User: The target is an HTH LytTR-type domain-containing protein from unclassified Caudoviricetes.

Target sequence: MGDITVNVQFKSVYFINQLKIRIMKAIQLTFVVKGIEQVEVINVNHISRILVVNGAPFIGMVGQTFTRQITVDSYKKLVRTLQTV

Starting binder: SEETKKELKEMLSVLYELLTFIAEKLPDEGNDGIEGVMDIIKKFIDKPSVNFVRQVIDFIQDNVSHSPMSSSDKSKVFSKLSQLRKELKEAAN

Predicted structure:
Amino acid sequence: MGDITVNVQFKSVYFINQLKIRIMKAIQLTFVVKGIEQVEVINVNHISRILVVNGAPFIGMVGQTFTRQITVDSYKKLVRTLQTV
Amino acid sequence: SEETKKELKEMLSVLYELLTFIAEKLPDEGNDGIEGVMDIIKKFIDKPSVNFVRQVIDFIQDNVSHSPMSSSDKSKVFSKLSQLRKELKEAAN
């Protein structure tokens, strides 16, 4: 009786924790738009392309035509995040 | 060499013109990255390098290949990039 109840709660907590782990693949990046820094939180799994032009980093997202410029600090943060995954 | 530097600057100038053409063919929304690379070329035109030129070529190829440009316009861009890659290879030797 108690074992069945505990198993249901454990499975529910496990499922919620798996959703949190998937959501926690989010990363805060600073984009550069016409010289203005704009902060966005994005899903790391949606980044499909990374380019560098003379030291300036650009990322491309799934379903987006154009790459967007990010700050060098955001690029370093992104690389560190990708290396730990 | 000063001759190689001059050739690389000319390639960057051609790439800047190509970016202008691309920007004119695409909607104004979402092309800030293209304008960003144009600004990078203007800022660093006097410090050209093989890697800088190659990176601009690669940027254009990536963004155009994902773009809604017509097949005819894409073909014009890719043909010009192919010509520039050949010139870059020769300049690097």

Reply: All structures and effects on binding here are computed estimates, and none has been tested experimentally.

User: The first trial makes I34L, F44D and Q55E in the binder. Ile34 rests on the target's Phe66, Phe44 grazes its Asn54, and Gln55 lies against its Val52 and Val53 while hydrogen-bonding to the Asn54 backbone. What happens?

Reply: Predicted affinity is higher, so this becomes the running best. Leu34 and Glu55 preserve the old contacts, Asp44 hydrogen-bonds to Asn54, and binder Asp32 reaches target Val33. A polar partner plausibly suits Asn54, though no substitution can be credited alone.

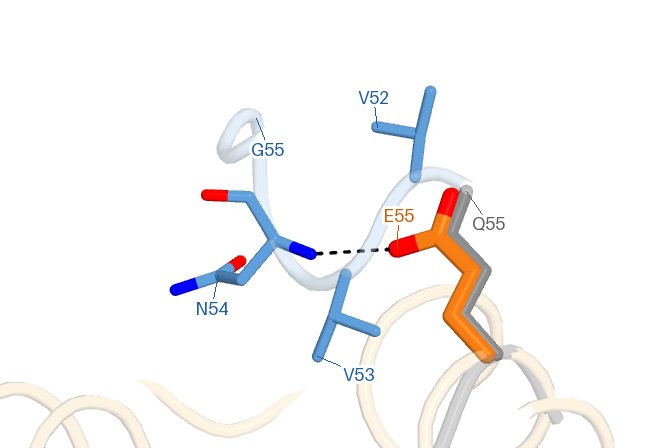
Q55E beside target Val52, Val53 and Asn54, with the old side chain gray, the new one orange and the target blue. The close-ups each come from a single predicted structure, whose polar contacts are dashed; the text follows the consensus of the predictions, so the two can differ.

User: What about E29K, I40M and E55S? Loop residue Glu29 brushes target Phe66, Ile40 sits on target Phe58, and Glu55 meets Val52, Val53 and Asn54.

Reply: The modelled interface deteriorates sharply. No reliable pose emerges, so new contacts are unknown. Serine may be too short to cover the valines.

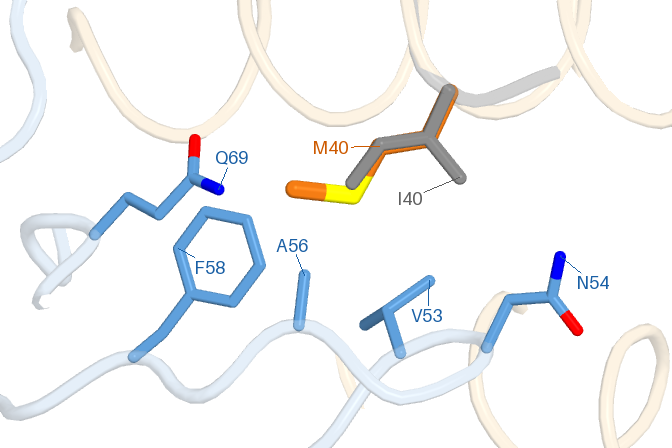
I40M near target Ala56 and Phe58, overlaid on the earlier pose.

User: And E35L, F52I and E55P? Glu35 skims target Lys34, Phe52 leans on target Asn54, and Glu55 has its valine contacts and hydrogen bond.

Reply: This is expected to be a weaker binder. Leu35 has no lasting contact, Ile52 still meets Asn54, and Pro55 keeps only Val53. Binder Ile40 shifts from Phe58 to Asn54, while binder Ser67 gains target Thr65. Proline cannot hydrogen-bond through its side chain and may distort helix 3.

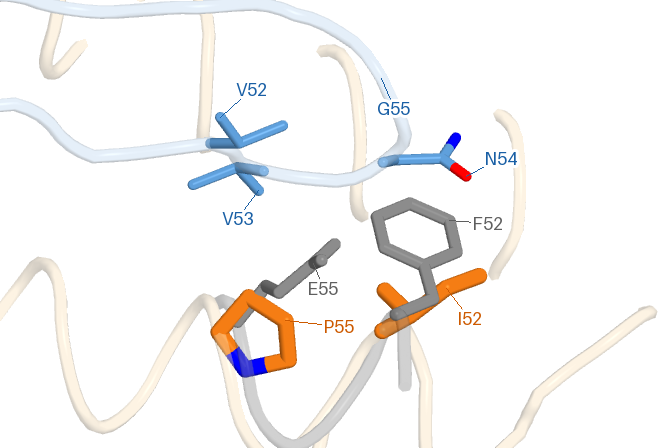
E55P and F52I beside target Val53 and Asn54.

User: Suppose E55P comes with N31T and D44M. Asn31 touches target Phe66, while Asp44 and Glu55 both hydrogen-bond to target Asn54.

Reply: Predicted affinity is much lower, and the binder's placement is uncertain. Giving up both hydrogen bonds may leave Asn54 poorly held.

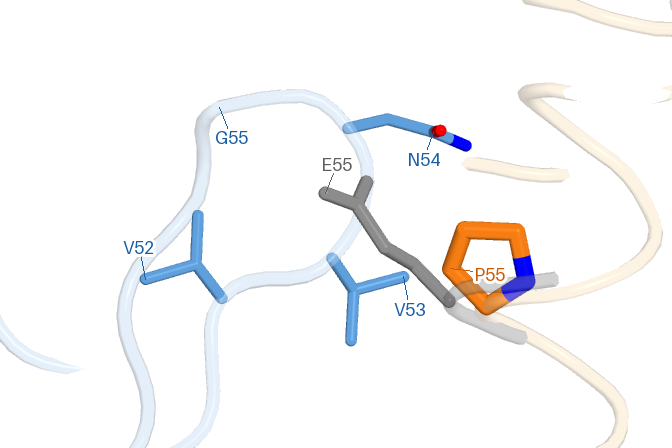
E55P beside target Val52, Val53 and Asn54.

User: How do L26I, L34W and F52L fare? Both leucines contact target Phe66, and Phe52 contacts target Asn54.

Reply: They are predicted to destabilize the complex greatly. Each replacement keeps its partner and Ile40 gains target Val53 and Asn54, but Glu55 loses Val52. Bulky Trp34 might shift the helices, although the contacts leave the size of the loss unexplained.

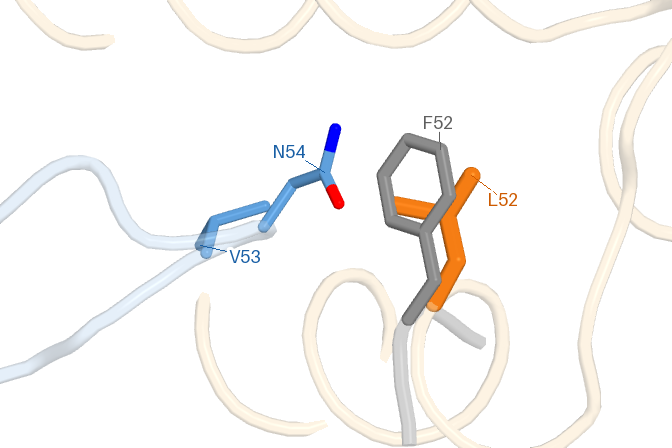
F52L beside target Val53 and Asn54.

User: Take E29V, E55F and D62N. Glu29 grazes target Phe66, Glu55 spans Val52 to Asn54, and Asp62 touches target Leu51 and forms a salt bridge with target Arg49.

Reply: The set is predicted to be severely damaging, with no dependable binding pose. Neutral asparagine cannot form the salt bridge, nor phenylalanine the side-chain hydrogen bond, and either could matter.

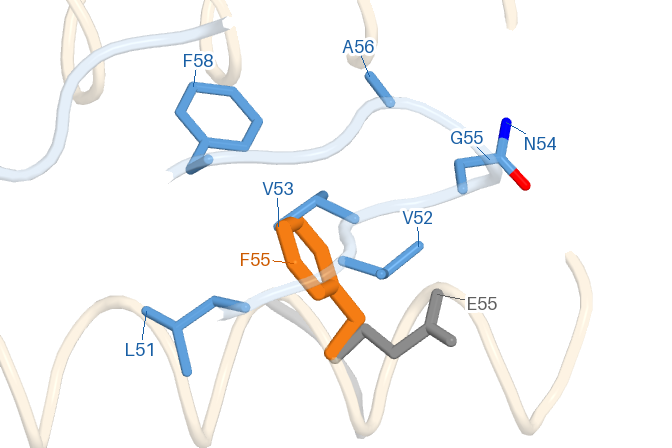
E55F near target Val52, Val53 and Asn54, overlaid on the earlier pose.

User: What of N31F, E35P and F59Y? Asn31 meets target Phe66, Glu35 brushes target Lys34, and Phe59 covers target Val53 and Phe58.

Reply: A far weaker binder is expected. Phe31 and Tyr59 retain those partners, while Pro35 has none consistently. Proline may disturb helix 2, or tyrosine's hydroxyl may fit poorly on a hydrophobic patch.

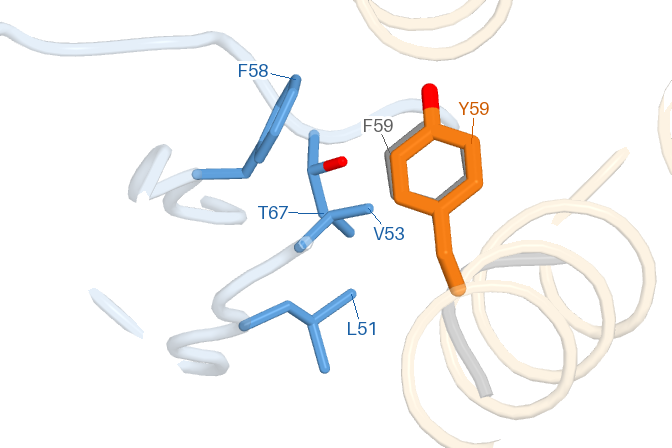
F59Y beside target Val53 and Phe58.

User: Consider E29R, L34M and E55R. Glu29 lightly touches target Phe66, Leu34 rests on it, and Glu55 meets the valines and Asn54.

Reply: Predicted affinity falls steeply, and the binder finds no convincing placement. Two charge reversals could be unfavorable against a target already rich in lysine and arginine.

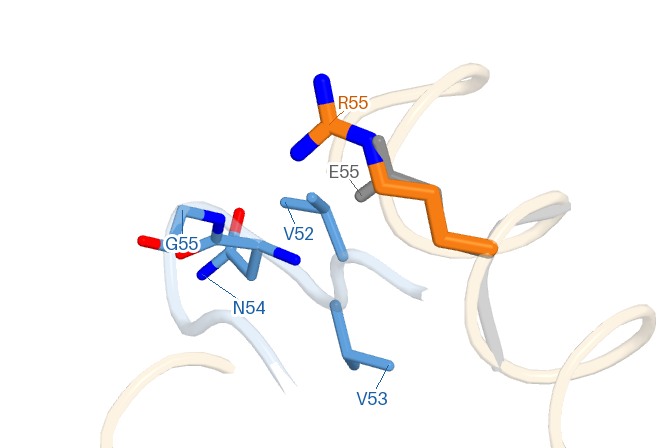
E55R near target Val52, Val53 and Asn54, overlaid on the earlier pose.

User: How about E35P, F52Y and E55Q? The old residues respectively skim target Lys34, touch Asn54, and contact the valines and the Asn54 backbone.

Reply: The modelled interface deteriorates markedly. Yet Tyr52 and Gln55 reproduce the old contacts, and only the faint one at position 35 disappears. Both trials with Pro35 fare badly, which suggests helix disruption without proving it.

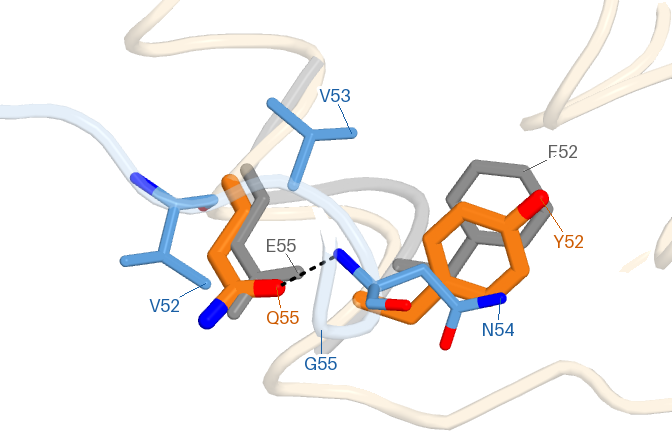
E55Q and F52Y beside target Val52, Val53 and Asn54.

User: What do F52S, E55Y and H66W do? Phe52 and Glu55 adjoin target Asn54. Binder His66 touches target Arg49 and Thr65, hydrogen-bonding to the latter through its own backbone.

Reply: They are predicted to be very damaging, leaving no trustworthy pose. Serine probably offers too little surface, while the two larger rings may crowd their sites.

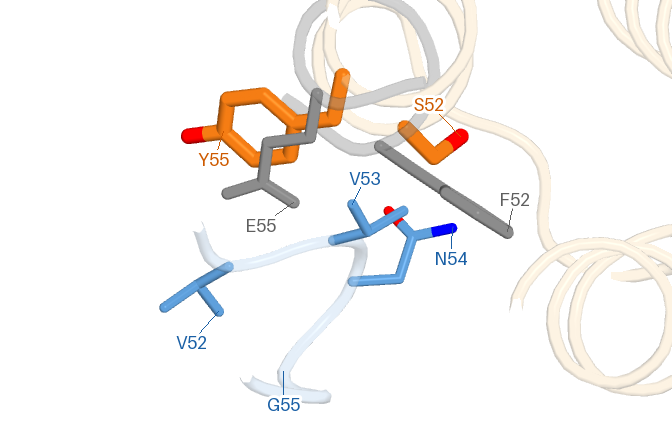
E55Y and F52S near target Val53 and Asn54, overlaid for comparison with the old side chains.

User: Then L26Q, F59D and D62S? Leu26 contacts target Phe66, Phe59 covers Val53 and Phe58, and Asp62 pairs with Arg49 beside Leu51.

Reply: Predicted affinity is far lower. Gln26 stays on Phe66. Asp59 touches Leu51 and Val53 and hydrogen-bonds to target Thr67, but loses Phe58. Ser62 only hydrogen-bonds to Arg49. These bonds probably cannot replace aromatic packing and a salt bridge.

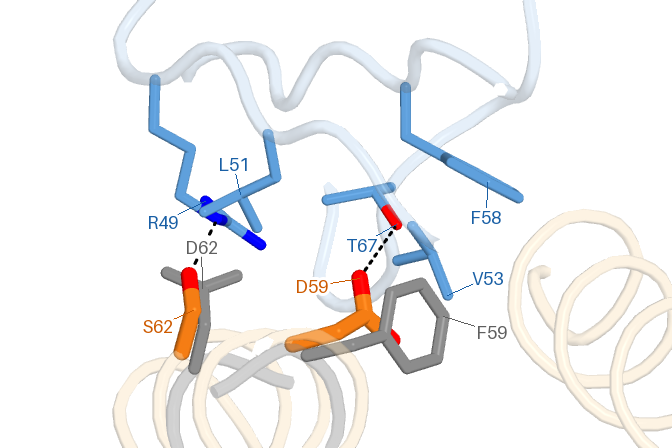
F59D and D62S among target Arg49, Leu51, Val53, Phe58 and Thr67.

User: And G33M, I40F and F59H? Gly33 grazes target Phe58 and Thr67, Ile40 sits on Phe58, and Phe59 covers Phe58 and Val53.

Reply: These are predicted to destabilize the complex severely, and the pose is unresolved. All three border Phe58, where extra bulk or a more polar ring may spoil the fit.

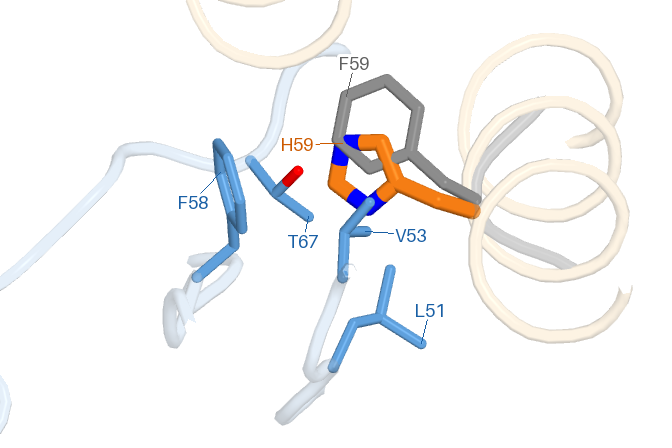
F59H near target Val53 and Phe58, overlaid on the earlier pose.

User: What about T20S, L26T and S49N? Leu26 rests on target Phe66, while binder Thr20 and Ser49 have no regular target contact.

Reply: The combination is predicted to be advantageous and becomes the running best. Ser20 remains off the interface, Thr26 keeps Phe66, and Asn49 brushes target Asn54. Binder Phe52, Asn63 and Ser67 gain packing against target Val53, Thr67 and Phe66 respectively, though His66 loses its backbone hydrogen bond. A subtle reseating may explain the gain, with no single substitution isolated.

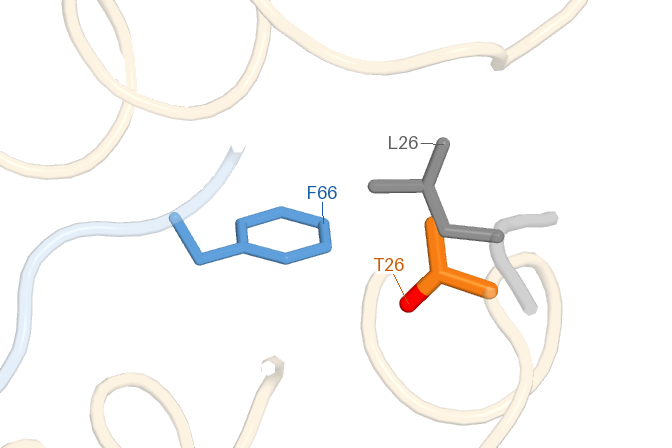
L26T beside target Phe66.

User: How do F52W, D58N and S75A compare? Phe52 now touches target Val53 and Asn54, while binder Asp58 and Ser75 lack steady partners.

Reply: They are predicted to be tolerated, with essentially no change, so the running best stays. Trp52 keeps Asn54 but loses Val53, and the other two remain uninvolved. Position 52 apparently has room for a larger ring.

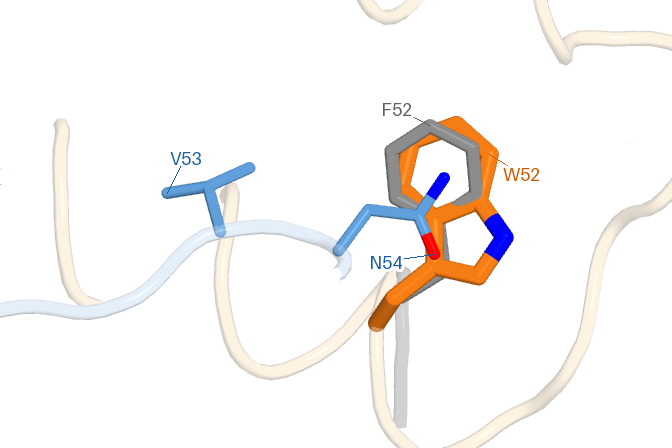
F52W beside target Val53 and Asn54.

User: Take L34M, I40K and D62M. Leu34 meets target Phe66, Ile40 meets Ala56 and Phe58, and Asp62 touches Leu51 and forms the Arg49 salt bridge.

Reply: This is expected to be a much weaker binder. Met34 keeps Phe66, while Lys40 keeps Ala56 but leaves Phe58 and hydrogen-bonds to the Asn54 backbone. Met62 retains both neighbors without the salt bridge. Binder His66 gains a hydrogen bond to Arg49 but loses Thr65, Asn31 loses Phe66, and Glu55 loses Val52. The missing charge pair and hydrophobic cover are likely contributors.

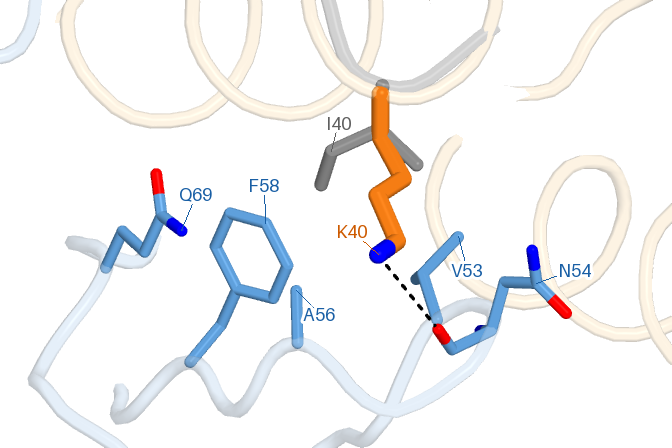
I40K among target Asn54, Ala56 and Phe58.

User: And T26R, D32W and I40L? Thr26 touches target Phe66, Asp32 touches Val33, and Ile40 lies on Ala56 and Phe58.

Reply: The modelled interface deteriorates greatly. Trp32 adds Phe66 and Leu40 adds Val53, but Arg26 only grazes Thr65 and Phe66, and binder Asn63 loses Phe66. The larger side chains may disrupt the arrangement around that ring.

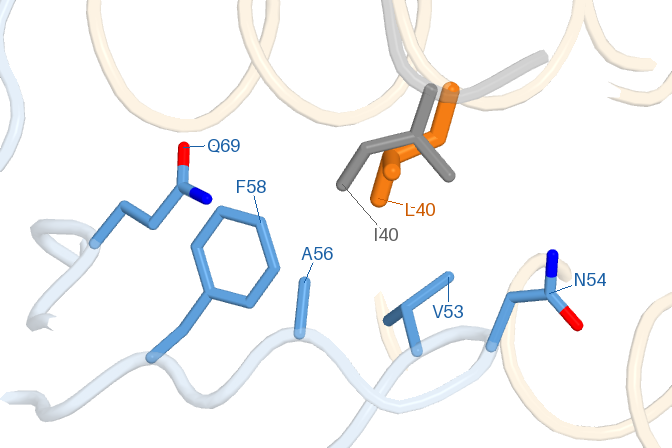
I40L among target Val53, Ala56 and Phe58.

User: Which design is best overall, and what does this target want?

Reply: The best carries I34L, F44D, Q55E, T20S, L26T and S49N. Its predicted affinity is much higher than the start's, and its interface is modelled with confidence.

Final sequence: SEETKKELKEMLSVLYELLSFIAEKTPDEGNDGLEGVMDIIKKDIDKPNVNFVREVIDFIQDNVSHSPMSSSDKSKVFSKLSQLRKELKEAAN

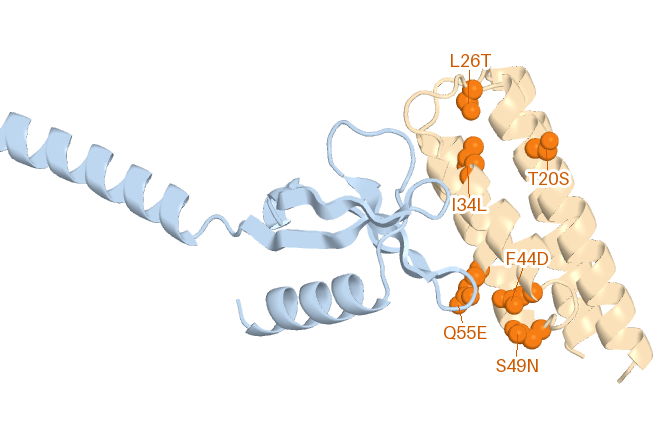
The final complex, with the target pale blue, the binder pale orange and the changed side chains as orange spheres.

The predictions favor hydrophobic cover for target Val53 and Phe58, supplied by binder Val37, Ile40 and Phe59. Target Phe66 suits modestly sized neighbors, namely Thr26, Asn31, Leu34, Asn63 and Ser67. Around target Asn54, they favor hydrogen-bonding Asp44 and Glu55, with Phe or Trp at position 52. Binder Asp62 supplies a negative charge for target Arg49, Asn63 hydrogen-bonds to target Thr67, and His66 rests against Arg49 and Thr65.

The modelled results argue against helical prolines, added positive charge at the interface, extra bulk around target Phe66, polar replacements for Phe59 and loss of the Asp62 salt bridge. Since substitutions always come in groups, each individual preference remains an inference.